# A nanobody against a bacterial FeS cluster biogenesis domain-containing protein

The target was a bacterial FeS cluster biogenesis domain-containing protein.

Target sequence: MQVDNLIQVSAAARQELLRLGGAELRSAGFLRLVVVPGGCTGLTYEMGIDSVQTPFDRLLYKDEELHVVTDGSSFRYLKGLSIDYSADLVKAGFRFLNPNAAASCGCGSSFSAQEEAAG

Starting nanobody, numbered sequentially along its chain: QVQLVESGGGLVQAGGSLRLSCAASGSLSKFRYIGWYRQAPGKQREVVATSGDGLPGEYADSVKGRFTISRDNDKNTVDLQMNNLKPEDTADYYCRASVPTKVLRWESYWGQGTQVTVSS

In silico complex, binder last:
Amino acid sequence: MQVDNLIQVSAAARQELLRLGGAELRSAGFLRLVVVPGGCTGLTYEMGIDSVQTPFDRLLYKDEELHVVTDGSSFRYLKGLSIDYSADLVKAGFRFLNPNAAASCGCGSSFSAQEEAAG
Amino acid sequence: QVQLVESGGGLVQAGGSLRLSCAASGSLSKFRYIGWYRQAPGKQREVVATSGDGLPGEYADSVKGRFTISRDNDKNTVDLQMNNLKPEDTADYYCRASVPTKVLRWESYWGQGTQVTVSS
Repeated sequence: MQVDNLIQVSAAARQELLRLGGAELRSAGFLRLVVVPGGCTGLTYEMGIDSVQTPFDRLLYKDEELHVVTDGSSFRYLKGLSIDYSADLVKAGFRFLNPNAAASCGCGSSFSAQEEAAG
Repeated sequence: QVQLVESGGGLVQAGGSLRLSCAASGSLSKFRYIGWYRQAPGKQREVVATSGDGLPGEYADSVKGRFTISRDNDKNTVDLQMNNLKPEDTADYYCRASVPTKVLRWESYWGQGTQVTVSS
């Protein structure tokens, strides 16, 4: 039985992640996505290739070539997230649309948590 | 450069307790995850407990209720309190710290390990 994805990853974002992650992502690696303090609205996203799994990892997204995991502390902030990528002339980059955010920076790379998600 | 140094291992009888300590050469606050792993003879290295910055620890099922991970900011250490030890807890115990980098990668640092032996 296939696991239902808890986040959405646009075709553009998927392509860019696979381009940047290369052979490591397609083989034994995975993308680890977490929420950390920072940014203009208090919380921000960090992501990167990792190959060291733990039983604490939580799967967010899986397809044939891309696995995205997080940790228990980030999970509640990330459920329902949409990840996109824009080649915008002013600023190319990943965009995060987060239904758990009470406010977002104009660039979309930082957010503040809703009280329900934080409680 | 980051160095992690473990201490506190030794020989203990079943039912006993030990406290392991992992000292970091820099501020612990820069790492997203700091945790303990162990490797028993003939087995693969496995996670024991992890701690995120400012968050409760997460534990392997085999140690829940017996082991507690804690961070001591005054001493710049991460400790593993191991209670009610069992022979199957015998292993080399390793401290691991990890942090995301700006080049789409997570980097990990490991200590050299400390030996724990639990006799029956």

Every structure and binding effect described here was predicted by computer, and none was measured.

## The CDR loops and the target's strands

Our first candidate, G52Q+P100L+K102G, came out ahead of the starting nanobody in the prediction. In CDR2, Gln52 hydrogen-bonded to target Ser73, where glycine had made no lasting contact. In CDR3, Leu100 kept proline's contact with target Glu46 and also reached Met47, while position 102 stayed unengaged. Added reach plausibly helped, though no single swap could take the credit. All three entered the baseline, our best design so far.

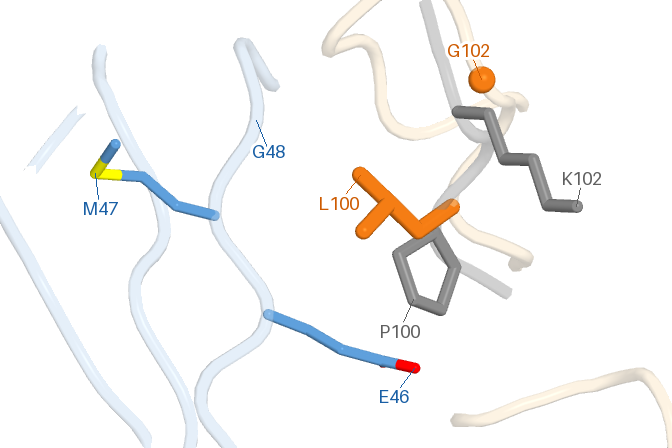
P100L and K102G are shown near target Glu46, Met47 and Gly48, with old side chains gray, new ones orange and target residues blue. Dashes in these pictures mark polar contacts in a single prediction; the text follows the consensus of the predictions, so the two can differ.

R96K, in CDR3, was predicted to be highly damaging. Arginine had rested against target Val52, which lysine only grazed. The charge was unchanged, so arginine's length and flat guanidinium group probably mattered.

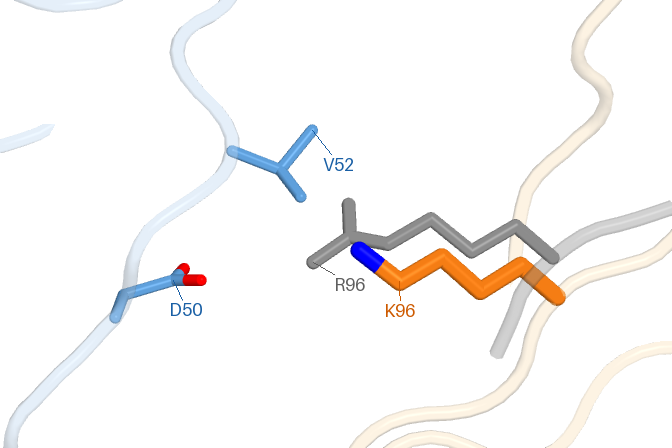
R96K is shown with target Asp50 and Val52.

With Q52Y+L55N, the prediction fell far behind the baseline. Tyr52 traded the hydrogen bond to target Ser73 for packing on Val34 and Asp71, while Asn55 settled against Ser73. The nanobody's Arg32, in CDR1, lost its hold on target Val34, Val35 and Asp71 and paired with Glu46 instead. The bulky ring may have displaced it.

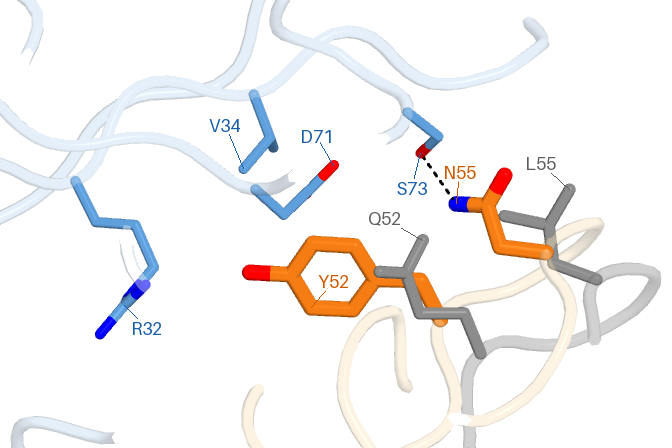
Q52Y and L55N are shown with target Arg32, Val34, Asp71 and Ser73.

Next came Y33I, in CDR1, and it was predicted to be damaging. Tyrosine had lain against the target's Arg32 and Asp71, hydrogen-bonding to the latter. Isoleucine, shorter and without a hydroxyl, only brushed the surface. The nanobody's Arg32 again left Asp71 for Glu46, suggesting that Tyr33 helped position its neighbour.

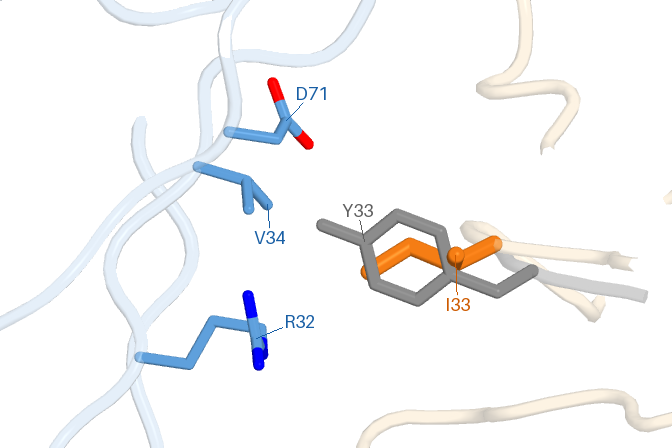
Y33I is shown with target Arg32, Val34 and Asp71.

Y59W+R96N came out far behind in the prediction. Position 59, in CDR2, merely skimmed target Phe56 with either ring, but the short Asn96 lost Val52 altogether. Given the lysine result, position 96 was the likelier cause.

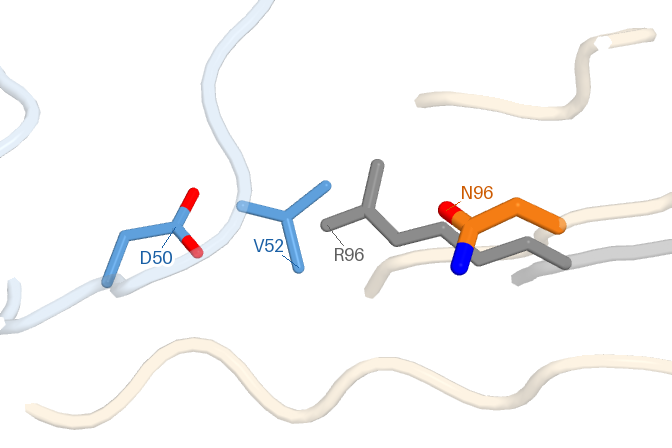
R96N is shown with target Asp50 and Val52.

## The hydrophobic patch and neighbouring contacts

L104F, in CDR3, was predicted to be advantageous, and it joined the baseline. Leucine had packed against target Leu20, Met47 and Gly48. Phenylalanine kept those contacts and the backbone hydrogen bond to Ile49, and extended its packing to Leu17, Gly21, Leu31 and Ile49. The larger ring apparently filled this greasy patch between helix and strands more completely.

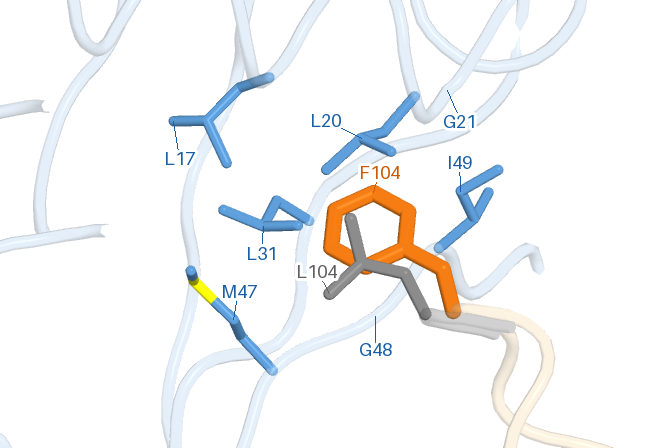
L104F is shown with target Leu17, Leu20, Gly21, Leu31, Met47, Gly48 and Ile49.

The prediction put R32V+T50I+F104P far behind this new baseline. Valine at nanobody position 32 touched target Val36 but could not replace arginine's salt bridge or hydrogen bonds. Pro104 retained a backbone hydrogen bond to target Ile49 but gave up the ring's packing. Ile50, like threonine, sat on target Phe56, so the other two swaps were the stronger suspects.

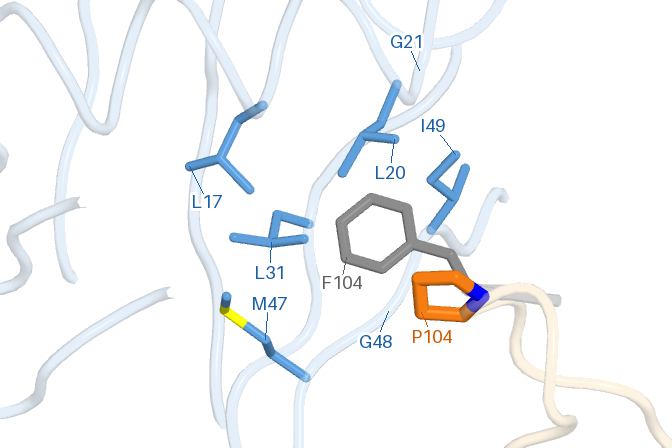
F104P is shown with target Leu17, Leu20, Gly21, Leu31, Met47, Gly48 and Ile49.

L100R+S108L, both in CDR3, was predicted to be severely damaging. Leu100 had packed on target Glu46 and Met47, and Ser108 had sat at the fringe of Val52. The candidate could not be placed reliably on the target, so there were no trustworthy new contacts to explain the result.

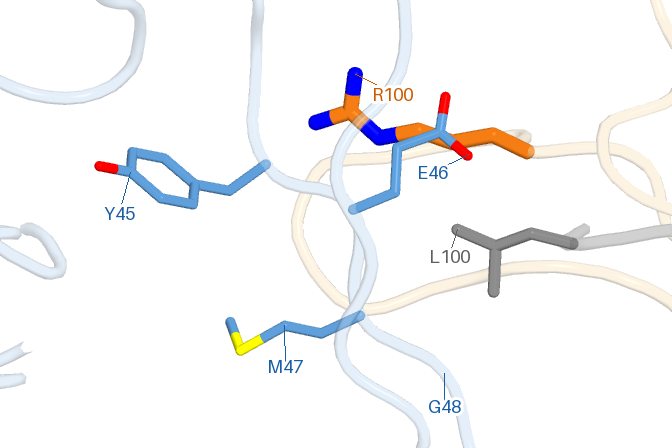
L100R is shown with target Tyr45, Glu46, Met47 and Gly48.

## Around target Asp71 and Phe56

Y33R came out behind in the prediction. The new arginine formed a salt bridge with target Asp71 and packed on Val34, but it also brought positive charge close to the target's Arg32, where tyrosine had packed. Meanwhile, the nanobody's Arg32 lost Asp71 and turned to Glu46. The new salt bridge thus seemed to come at the expense of an existing one.

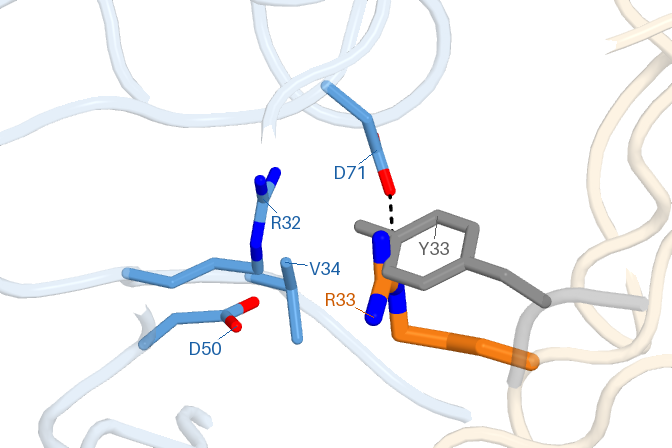
Y33R is shown with target Arg32, Val34, Asp50 and Asp71.

Y59H was predicted to be tolerated, with no clear gain, so we kept tyrosine. Both rings made only glancing contact with target Phe56, consistent with a position at the rim.

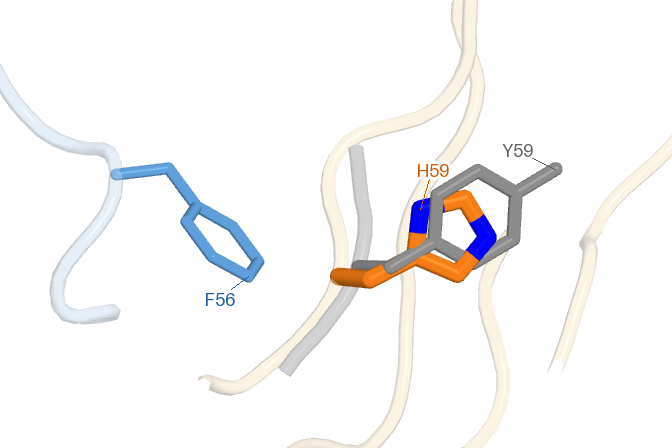
Y59H is shown with target Phe56.

For R32K+F104L, the predicted damage was large. Lys32 preserved the salt bridge to target Asp71 and the hydrogen bond to Val35's backbone, but lost those to Ser73 and Ser74. Leu104 reversed the earlier gain, packing only on target Leu20 while keeping its backbone bond. Both losses may have contributed.

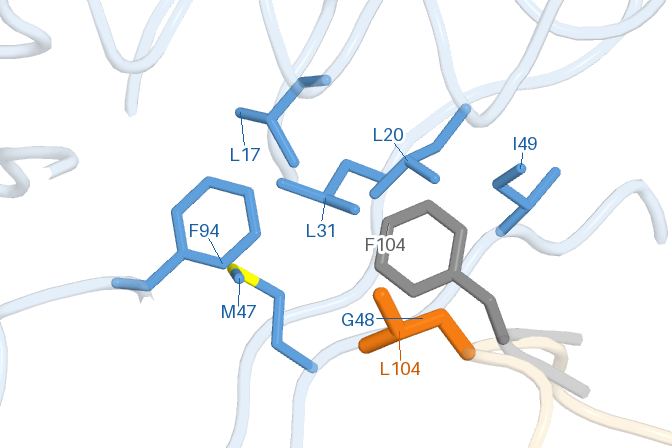
F104L is shown with target Leu17, Leu20, Leu31, Met47, Gly48, Ile49 and Phe94.

Y33R+R96L+R105M also landed far behind in the prediction. Arg33 formed salt bridges to target Asp50 and Asp71, but again sat near the target's Arg32, and the nanobody's Arg32 again shifted to Glu46. In CDR3, Leu96 lost target Val52, and neutral Met105 gave up the salt bridge to target Glu24. The cost could not be divided among them.

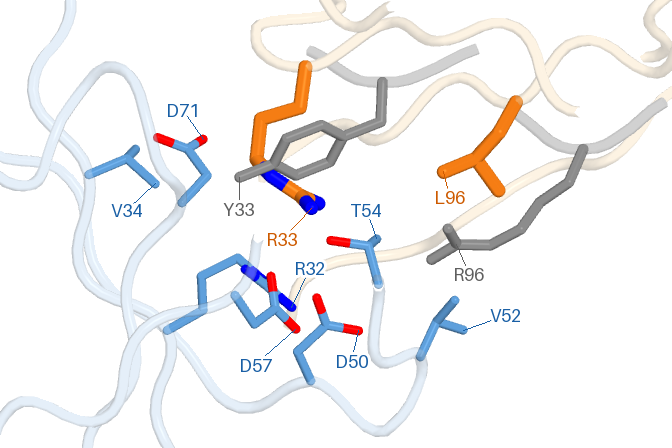
Y33R and R96L are shown with target Arg32, Val34, Asp50, Val52, Thr54, Asp57 and Asp71.

Y59I was predicted to be damaging. Isoleucine grazed target Phe56 much as tyrosine had, so the local contacts offered no explanation. Elsewhere, the nanobody's Arg32 lost its bonds to target Val35, Asp71 and Ser73. Perhaps a ring at position 59 helped maintain the overall fit.

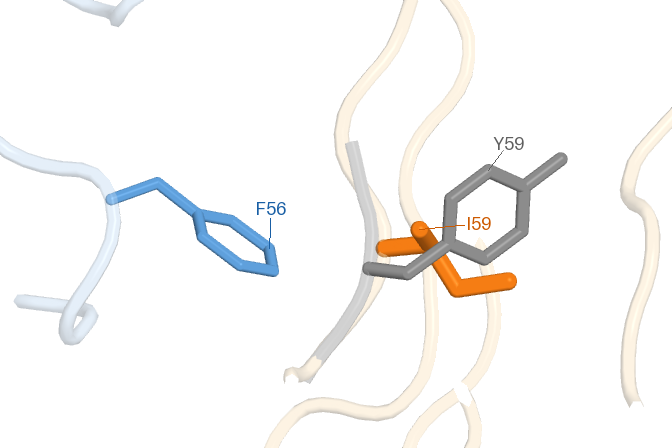
Y59I is shown with target Phe56, the old binder laid onto the new pose.

## CDR2 and the helix at target Ser73

L55Y+V99R came out ahead in the prediction, and both swaps entered the baseline. Leu55 had hardly reached target Ser73, whereas tyrosine lay against both Gly72 and Ser73, small residues that leave room for a flat ring. Position 99, in CDR3, made no lasting contact before or after. That pointed to Tyr55, although neither swap was tried alone.

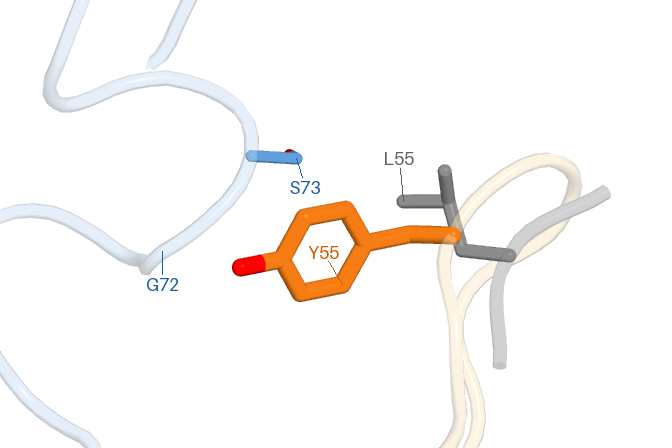
L55Y is shown with target Gly72 and Ser73.

Y55S+E58Y+R96M fell behind that baseline in the prediction. Ser55 lost contact with the helix. Tyr58, in CDR2, still packed on target Phe56 but lacked glutamate's salt bridge to target Arg58. Met96 only brushed target Val52. Any of these losses could have mattered.

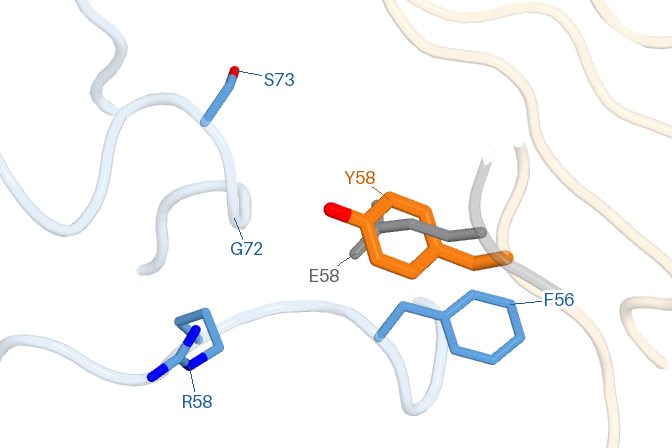
E58Y is shown with target Phe56, Arg58, Gly72 and Ser73.

Y55I+R105N was predicted to be strongly damaging. Ile55 held on to target Ser73 but lost Gly72, and the short, neutral Asn105 lost the salt bridge to target Glu24. Both candidates that removed Arg105 fared much worse, though each carried other swaps.

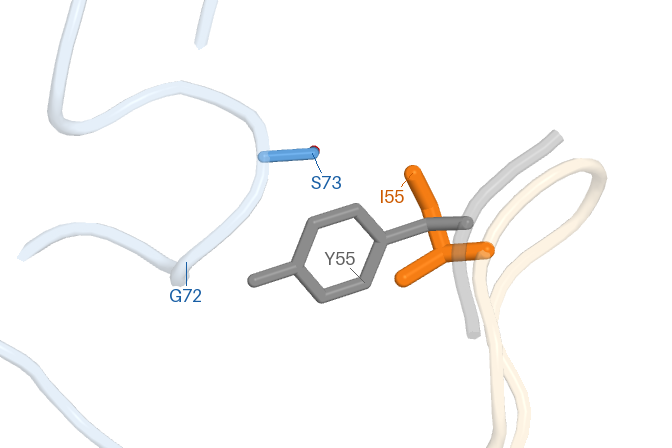
Y55I is shown with target Gly72 and Ser73.

## What the target wants from a binder

The best design carried G52Q+L55Y+V99R+P100L+K102G+L104F. It came out far ahead of the start in the prediction, with a confidently modelled interface.

Final sequence: QVQLVESGGGLVQAGGSLRLSCAASGSLSKFRYIGWYRQAPGKQREVVATSQDGYPGEYADSVKGRFTISRDNDKNTVDLQMNNLKPEDTADYYCRASRLTGVFRWESYWGQGTQVTVSS

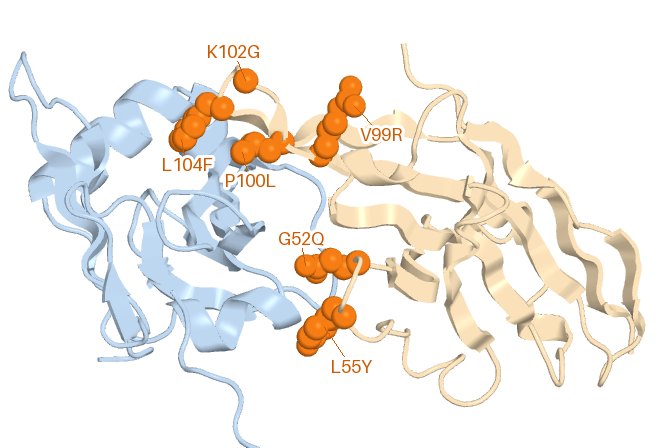
The final complex is shown with the target pale blue, the binder pale orange and the side chains that differ from the start as orange spheres.

In CDR3, the predictions favored a large hydrophobic ring at position 104, filling the patch lined by target Leu17, Leu20, Leu31 and Met47. Phe104 and Trp106, which was never varied, both formed backbone hydrogen bonds with target Ile49. Arginine was preferred at 96, against target Val52. With less direct evidence, so were Leu100 on target Glu46 and Met47, and Arg105 opposite Glu24.

In CDR1, they favored Arg32 and Tyr33 together, sharing target Asp71, with the arginine also bonding to Val35, Ser73 and Ser74. In CDR2, the best design offered a hydrogen-bonding Gln52 and an aromatic Tyr55 to the helix at target Ser73. Nanobody Val47, Thr50 and Glu58 covered target Phe56, with Glu58 also pairing with target Arg58.

The predictions argued against smaller side chains at 96 or 104, isoleucine at 33 or 59, and positive charge at 33 beside the target's Arg32. They also warned us to watch beyond the swapped residue: every candidate in which the nanobody's Arg32 was seen to let go of target Asp71 came out behind.